The starting design is an antibody Fv directed at a DUF892 domain-containing protein from Bradyrhizobium, and the calculation cannot say with confidence how it sits on that target. Nothing here has been measured at the bench: the structures and all effects on binding are a model's predictions.

Target sequence: MKDMQAHLERLRNEAEECELISKLATNATKKALFAKLAEHHRALVKEVEGAVASCSPSPSDDRVASEREGSPDA

Starting design: VH: QVQLQQSGPRLVRPSQTLSLTCAISGDSDEDLFYLLSWIRQSPSRGLEWLGRTYQFTSRVNKYAVSVESRITVNPDTSRNQFTLQLNSVTPEDTALYYCARSLVTIDTDPYFEYWGQGTLVTVSS VL: QSALTQPASVSGSPGQSITISCTGTSSDVGFGNYVHWYQQHPDKAPKVLLYEVSKRPSGVSSRFSGSKSGNTASLTISGLQAEDQADYHCQSGYFLSSRVFGGGTKLTVL

Structure prediction before any mutation:
């Protein structure tokens, strides 16, 4: 469960990066690409949120929440 | 044919800045989306990813935790190249440095498709 | 941010099959994450061998195959040939975040 919550946080951060890149890009093709990547990541976030909710999330471990960040660590 | 050509000094003194340039040739497609990365290799640590930039912006650069306080990667779209700066080097930064390029698509997790020839940088103590 | 675990060396005779493992955590290899493999001959830059666990770029022999289970990815080389003698590196992590390489495996063809 801690691994799934860490994964969820990474996916949220990645969705935010794709959204930002879509806003920053001036080329229409690049904007469209990152808008689609953001949509894809948001769909994955929703799917993982559902999986976490189905497992009745345990109280978070502060050590786990504080020590991992960034990429889809797995 | 895409080629990545590296340049920069091979010897750097401790506490100085390591600077490398990677020039990309043979690529003419302005509509494709690339990630530009630096990777280094040493006998003790193997391959080590250092960081990456998008070709068109460095505002969301990612760096390895081990070097994030000392590293800067900058794209230069007008010259079709990108640079590595690694500040405050020590002998532990002695390694063979590679640049690499990955194509970004919706369907594929980017991988390092093209690599530079490698630049052996020695940081003498 | 630890390197992925690979055996330091493996060996096999021509014609045999060998497997190189790449073990990480659910954060980098496990869960829906991808693994890529690179082949590196002496004094050469790495070259992509497999991407997304098991996909082969154009020009890569079907003797190379890949799989993943849990937190371990595997590269299998069937019909081992002398030219397969090289270093092999796995790499995981998503491009929107940190990337991680394995420690590398030296394959010796006996």
């Amino acid at each position: 469960m801690k691994d799934m919550q860490a994964h969820l946080e990474r996916l949220r951060n990645e969705a935010e990066e794709c959204e930002l890149i879509s806003k920053l890009a001036t080329n229409a093709t690049k904007k469209a690409l990152f808008a689609k990547l953001a949509e894809h990541h948001r769909a994955l976030v929703k799917e993982v949120e559902g999986a976490v909710a189905s497992c009745s999330p345990s109280p978070s471990d502060d050590r786990v929440a504080s020590e991992r960040e960034g990429s889809p660590d797995a | 044919q895409v080629q990545l050509q590296q340049s920069g000094p091979r010897l750097v003194r401790p506490s100085q800045t390591l600077s490398l340039t990677c020039a990309i040739s043979g690529d003419s497609d302005e509509d494709l989306f690339y990630l530009l990365s630096w990777i280094r290799q040493s006998p003790s640590r193997g391959l080590e990813w250092l960081g990456r930039t998008y070709q068109f912006t460095s505002r969301v650069n990612k760096y390895a935790v081990s070097v994030e306080s000392r590293i800067t990667v900058n794209p230069d779209t007008s010259r079709n190249q990108f640079t590595l700066q690694l500040n405050s080097v020590t002998p532990e930064d002695t390694a063979l440095y590679y640049c690499a390029r990955s194509l970004v698509t919706i369907d594929t997790d980017p991988y390092f498709e093209y690599w530079g020839q490698g630049t052996l940088v020695t940081v003498s103590s | 941010q630890s390197a992925l675990t690979q055996p330091a060396s493996v060996s096999g005779s021509p014609g045999q099959s060998i497997t190189i493992s790449c073990t990480g955590t659910s954060s980098d290899v496990g869960f829906g994450n991808y693994v890529h493999w690179y082949q590196q001959h002496p004094d050469k830059a790495p070259k992509v061998l497999l991407y997304e666990v098991s996909k082969r770029p154009s020009g890569v022999s079907s003797r190379f195959s890949g799989s993943k289970s849990g937190n371990t990815a595997s590269l299998t080389i069937s019909g081992l040939q002398a030219e397969d003698q090289a270093d092999y590196h796995c790499q995981s992590g998503y491009f929107l975040s940190s990337r991680v390489f394995g420690g590398g495996t030296k394959l010796t063809v006996l």

Binder residues are labelled VH or VL and numbered sequentially along each chain. Each trial modifies the running best, initially the starting design, and is compared with it.

Trial 1 makes the replacement VL F95Y in CDR-L3, and the predicted effect is neutral. The ring gains a hydroxyl, but neither version is placed reliably enough to assign it a partner.

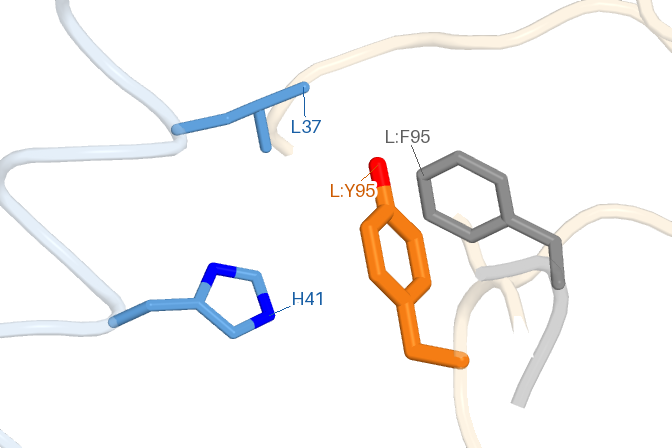
VL F95Y near target L37 and H41, with the old side chain gray, the new one orange and target residues blue, as in all close-ups. Only one of the repeated predictions is pictured each time, with dashes for its possible hydrogen bonds; the text counts only contacts that most of the models share.

Trial 2 pairs VL D28W in CDR-L1 with VL G93A in CDR-L3 and performs about as well as the running best in silico. An acid becomes a large aromatic and a glycine gains a methyl, yet the binding mode stays unresolved.

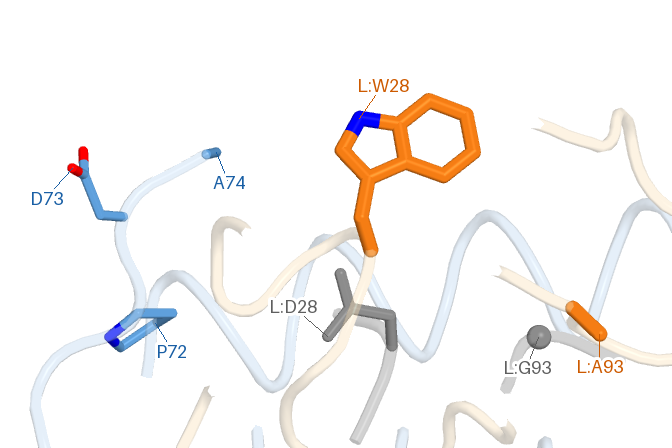
VL D28W and VL G93A, with target P72, D73 and A74.

In trial 3, VL L96R leaves the prediction essentially unchanged. A positive charge takes the place of a hydrophobic CDR-L3 side chain, with no dependable contacts before or after.

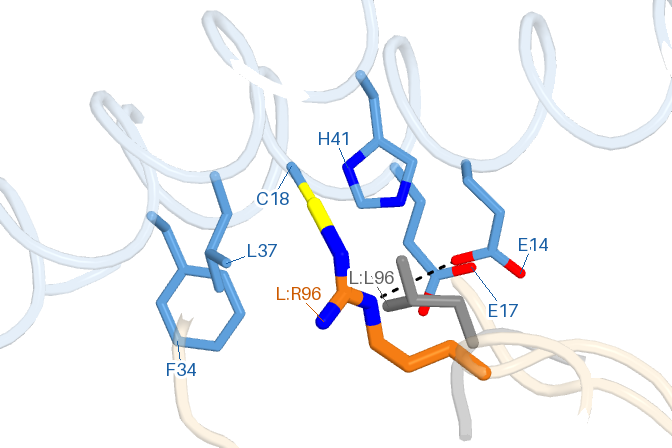
VL L96R, with target E14, E17, C18, F34, L37 and H41.

VH Y54N, in trial 4, underperforms in silico. Exchanging this CDR-H2 ring for a short amide may remove useful packing surface, although the uncertain placement cannot confirm it.

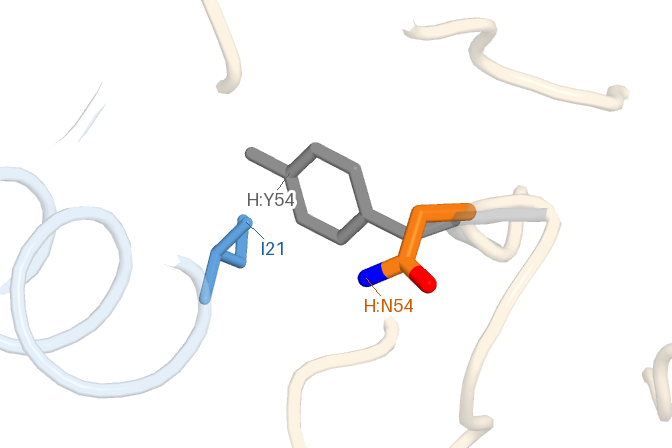
VH Y54N near target I21, with the old binder laid onto the new pose.

Trial 5 tests VL L96K, which the calculation disfavors. Arginine is tolerated at the same position, so charge alone is an unlikely cause, and no reliable contacts explain the difference.

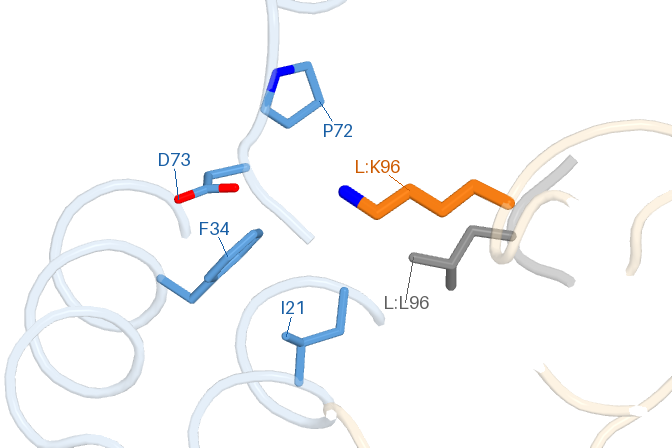
VL L96K with target I21, F34, P72 and D73, the old binder superposed on the new pose.

The calculation is indifferent to VH F33H in trial 6. Histidine keeps a ring in CDR-H1, smaller and more polar than before, and the orientation of the Fv remains in doubt.

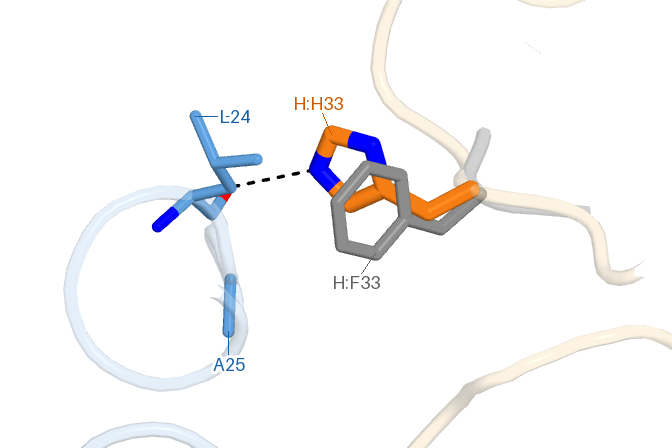
VH F33H near target L24 and A25, the old binder overlaid on the new pose.

Trial 7, VL S27Y, has no appreciable predicted effect. The added aromatic surface in CDR-L1 does not settle the Fv on any one site.

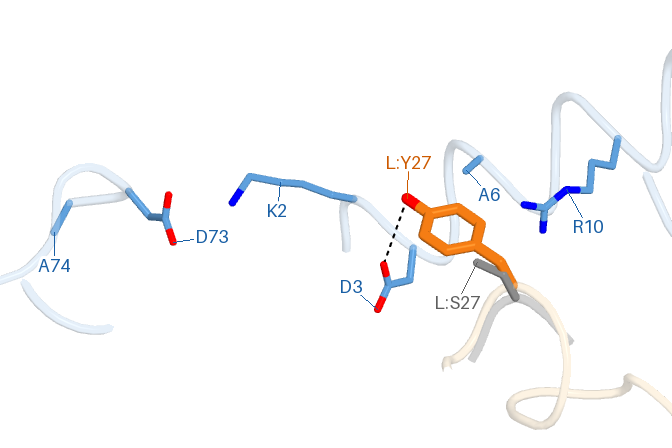
VL S27Y, with target K2, D3, A6, R10, D73 and A74.

For VH R52N in trial 8, the predicted effect is negative. CDR-H2 loses a long, positively charged side chain, though no target partner can be identified with confidence.

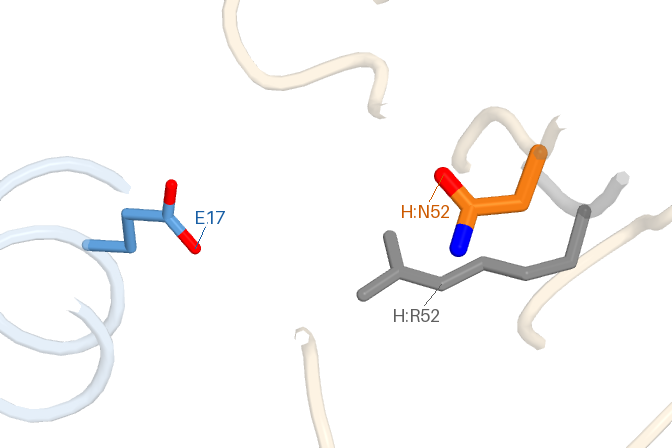
VH R52N beside target E17.

Trial 9 tries VH R52S, which is predicted to destabilize the complex. Two short, neutral substitutes now fall behind arginine, suggesting that its reach or charge matters, but the geometry is too uncertain to say which.

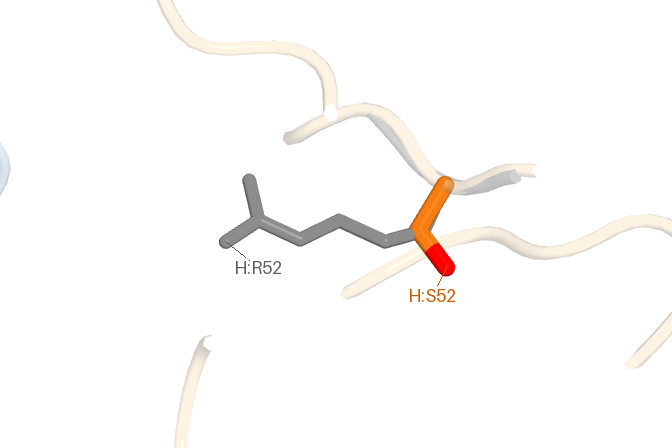
VH R52S, with the old binder laid onto the new pose and no target residue close enough to draw.

In trial 10, VL N33G comes out level with the running best in silico. Removing this CDR-L1 amide leaves the interface undefined, and the starting design is still the running best.

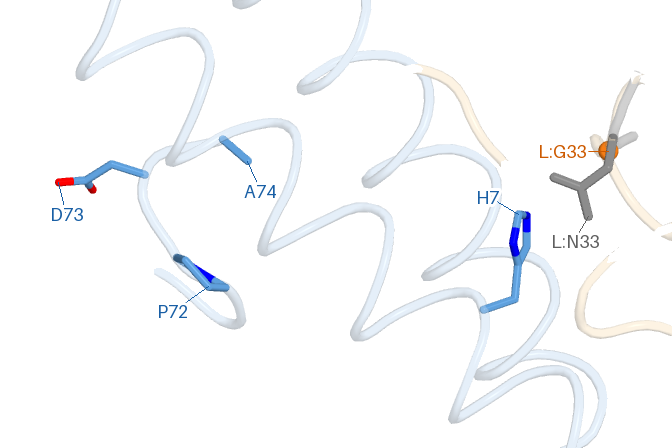
VL N33G, with target H7, P72, D73 and A74.

Trial 11 introduces VH Q55E and outperforms the starting design in silico. Where the glutamine has no assignable contacts, the CDR-H2 glutamate forms a salt bridge with target K30. The two side chains are nearly the same size, so the new charge is the likely reason that the Fv now has a defined position. VH E55 is carried forward.

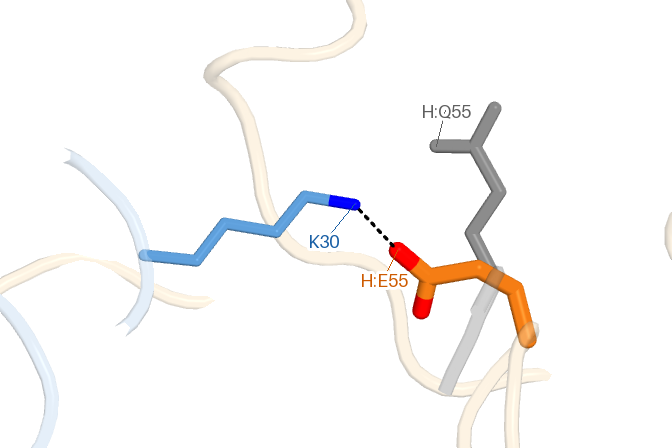
VH Q55E beside target K30.

Trial 12 repeats VL L96K on this new background, and the predicted effect is negative. In the running best, the leucine lies against target E14 and E17 and makes a backbone hydrogen bond to E14. With lysine the pose becomes unreliable again. Acidic neighbors might seem to invite a lysine, but glutamates also offer nonpolar methylene groups, which leucine may fit better.

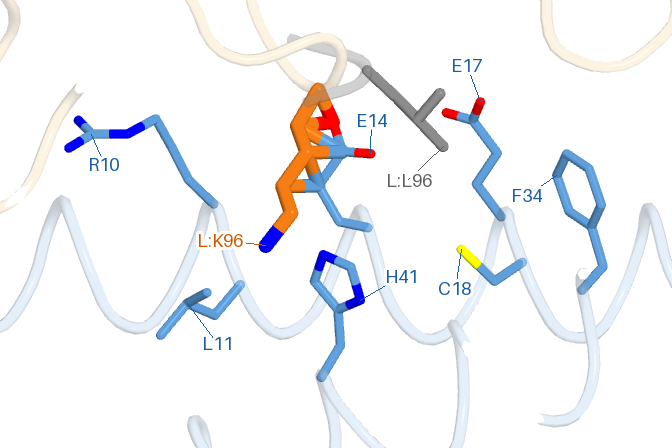
VL L96K, with target R10, L11, E14, E17, C18, F34 and H41.

VL N33D, in trial 13, is predicted to stabilize the complex. The asparagine's hydrogen bond to target R10 becomes a salt bridge, again through an amide giving way to an acid opposite a basic residue. Elsewhere, VH K62 gains a salt bridge with target E14, and VL Y94 gains packing and a hydrogen bond with target H41, so the benefit may extend beyond the one pair. VL D33 joins VH E55 in the running best.

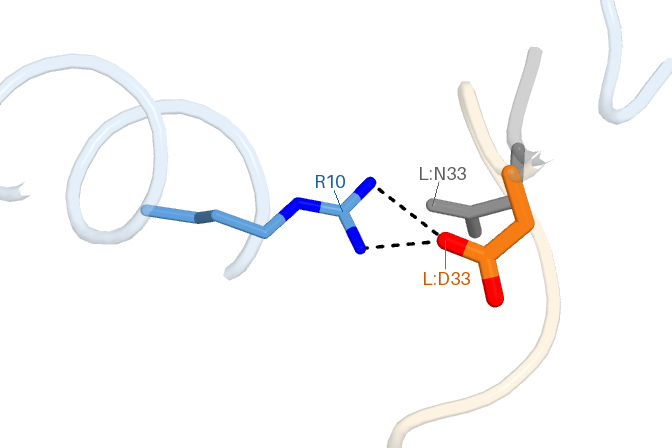
VL N33D beside target R10, the old binder superposed on the new pose.

Trial 14 makes VL L96V, which the calculation strongly disfavors. Leucine rests against target E17 and makes a backbone hydrogen bond to target E14, whereas valine only grazes both. The Fv shifts, and VL Y94 loses its packing against target L11 and E14. Valine is shorter and branches nearer the backbone, which may unseat the loop even though the position stays hydrophobic.

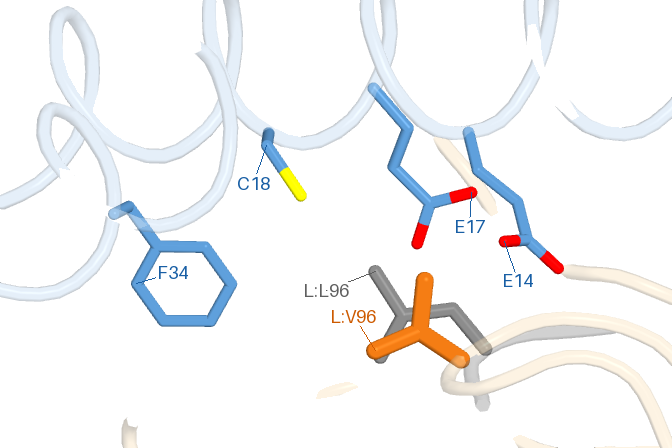
VL L96V, with target E14, E17, C18 and F34.

Trial 15 combines VH E30D with VH F56K and underperforms by a wide margin in silico. Beforehand, VH E30 in CDR-H1 makes a backbone hydrogen bond to target N27, and VH F56 in CDR-H2 covers target I21, L24 and A25. Afterwards the Fv cannot be placed with confidence. Putting a charge on that hydrophobic patch is a plausible cause, but the two replacements are not tested separately.

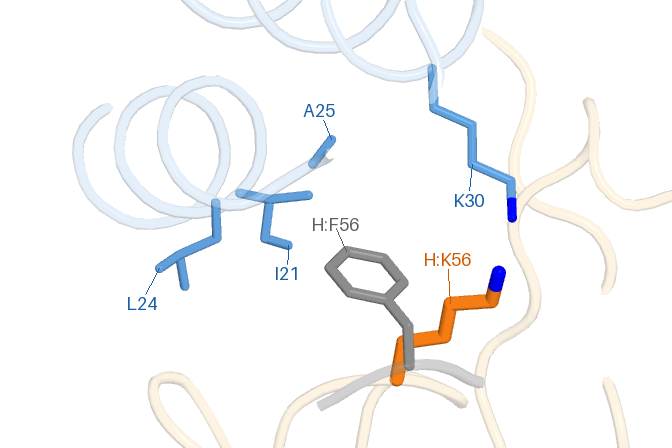
VH F56K, with target I21, L24, A25 and K30.

In trial 16, VH Y54F and VL F95W together have a strongly negative predicted effect. Without its hydroxyl, the VH ring keeps target I21 and F34 but loses both its hydrogen bond and its packing with target E17. The bulkier VL tryptophan keeps target L37 and H41 but gives up E14 and C18. VH V60 also loses contact with target E17, and VH K62 loses its salt bridge with target E14. Either replacement could be responsible, and preserving aromatic character is evidently not enough.

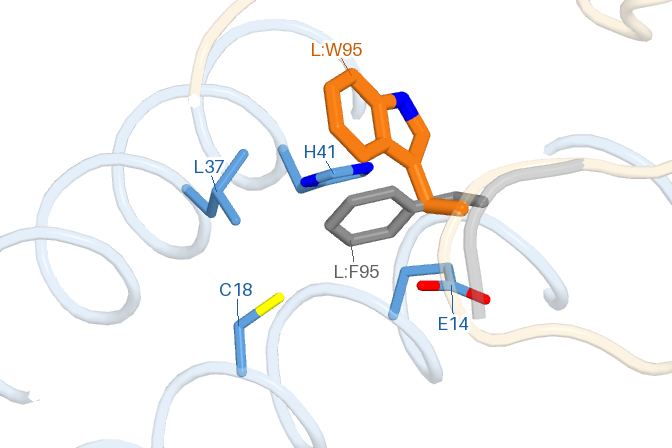
VL F95W, with target E14, C18, L37 and H41.

VH F33I, in trial 17, is predicted to destabilize the complex. Phenylalanine touches target I21, K30 and F34, while isoleucine keeps the latter two and trades I21 for target L33. The flat ring probably spans the gap between the target's helices better than a branched aliphatic side chain does.

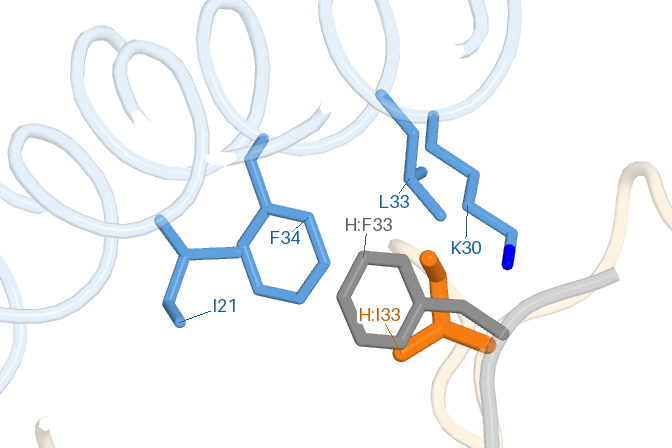
VH F33I, with target I21, K30, L33 and F34.

Trial 18 joins VH V60G to VL D33E, and the calculation favors the pair. The longer VL glutamate keeps the salt bridge with target R10 and now also packs against that arginine. In CDR-H2, glycine gives up the valine's contacts with target E17, L20 and I21, retaining only a glancing touch on E17. VH E30 gains a backbone hydrogen bond to target K30, while VH Y54 leaves target F34, and the salt bridges from VH R52 to target E17 and from VH K62 to target E14 disappear. A closer fit at target R10 or a freer CDR-H2 backbone may outweigh these losses, but the contacts do not settle the matter, and neither replacement can be credited alone. Both are carried forward.

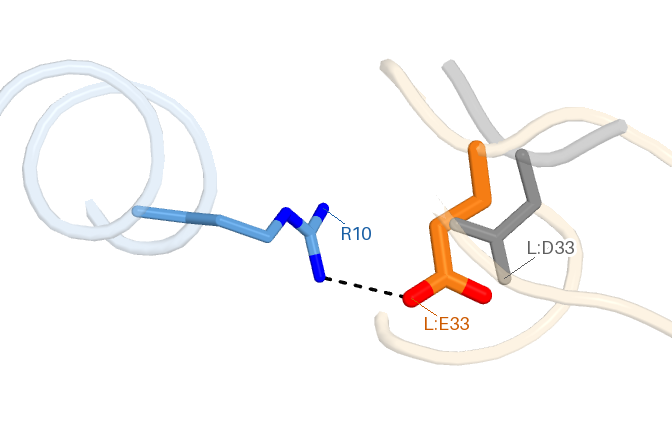
VL D33E beside target R10.

The best design of the series is that of trial 18, which differs from the start by VH Q55E, VH V60G and VL N33E. It far outperforms the starting design in silico, and its interface is predicted with confidence.

Final design: VH: QVQLQQSGPRLVRPSQTLSLTCAISGDSDEDLFYLLSWIRQSPSRGLEWLGRTYEFTSRGNKYAVSVESRITVNPDTSRNQFTLQLNSVTPEDTALYYCARSLVTIDTDPYFEYWGQGTLVTVSS VL: QSALTQPASVSGSPGQSITISCTGTSSDVGFGEYVHWYQQHPDKAPKVLLYEVSKRPSGVSSRFSGSKSGNTASLTISGLQAEDQADYHCQSGYFLSSRVFGGGTKLTVL

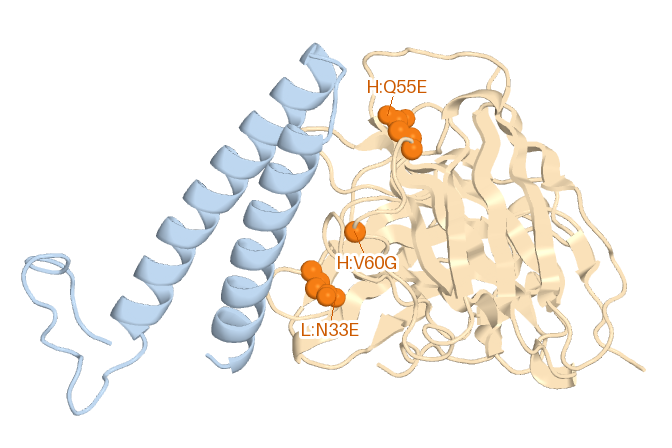
The whole final complex, with the target pale blue, the binder pale orange and the side chains that differ from the start as orange spheres.

Against this largely helical site, the predictions favor a hydrophobic center flanked by acids that meet the target's basic residues. VH E55 pairs with target K30, and an acid at VL position 33 pairs with target R10. At that position aspartate is favored over asparagine on its own, while glutamate is favored in company with VH V60G.

Between these anchors, aromatic side chains carry much of the modelled interface. VH F33, Y54 and F56 surround target I21, with the tyrosine also hydrogen bonding to target E17. VL Y94 and F95 both reach from target E14 to H41, and VL F31 covers target D3, M4 and H7. Aliphatic side chains add to the packing, with VH V104 on target F34, VH I106 on target K36, L37 and H40, and VL L96 on target E17. Hydrogen bonds link VH E30 and D31 to target N27, and VL S97 to target E14. Several of these positions are never varied, so their roles rest on the modelled structure alone.

The predictions favor keeping leucine over lysine or valine at VL position 96, phenylalanine over isoleucine at VH position 33, and VH R52 and Y54 over the short polar substitutes tried. They weigh heavily against VH E30D with VH F56K, and against VH Y54F with VL F95W. Overall, they reward matching charge at the edges of the site while preserving side-chain shape at its center, where even conservative replacements can carry a large predicted cost.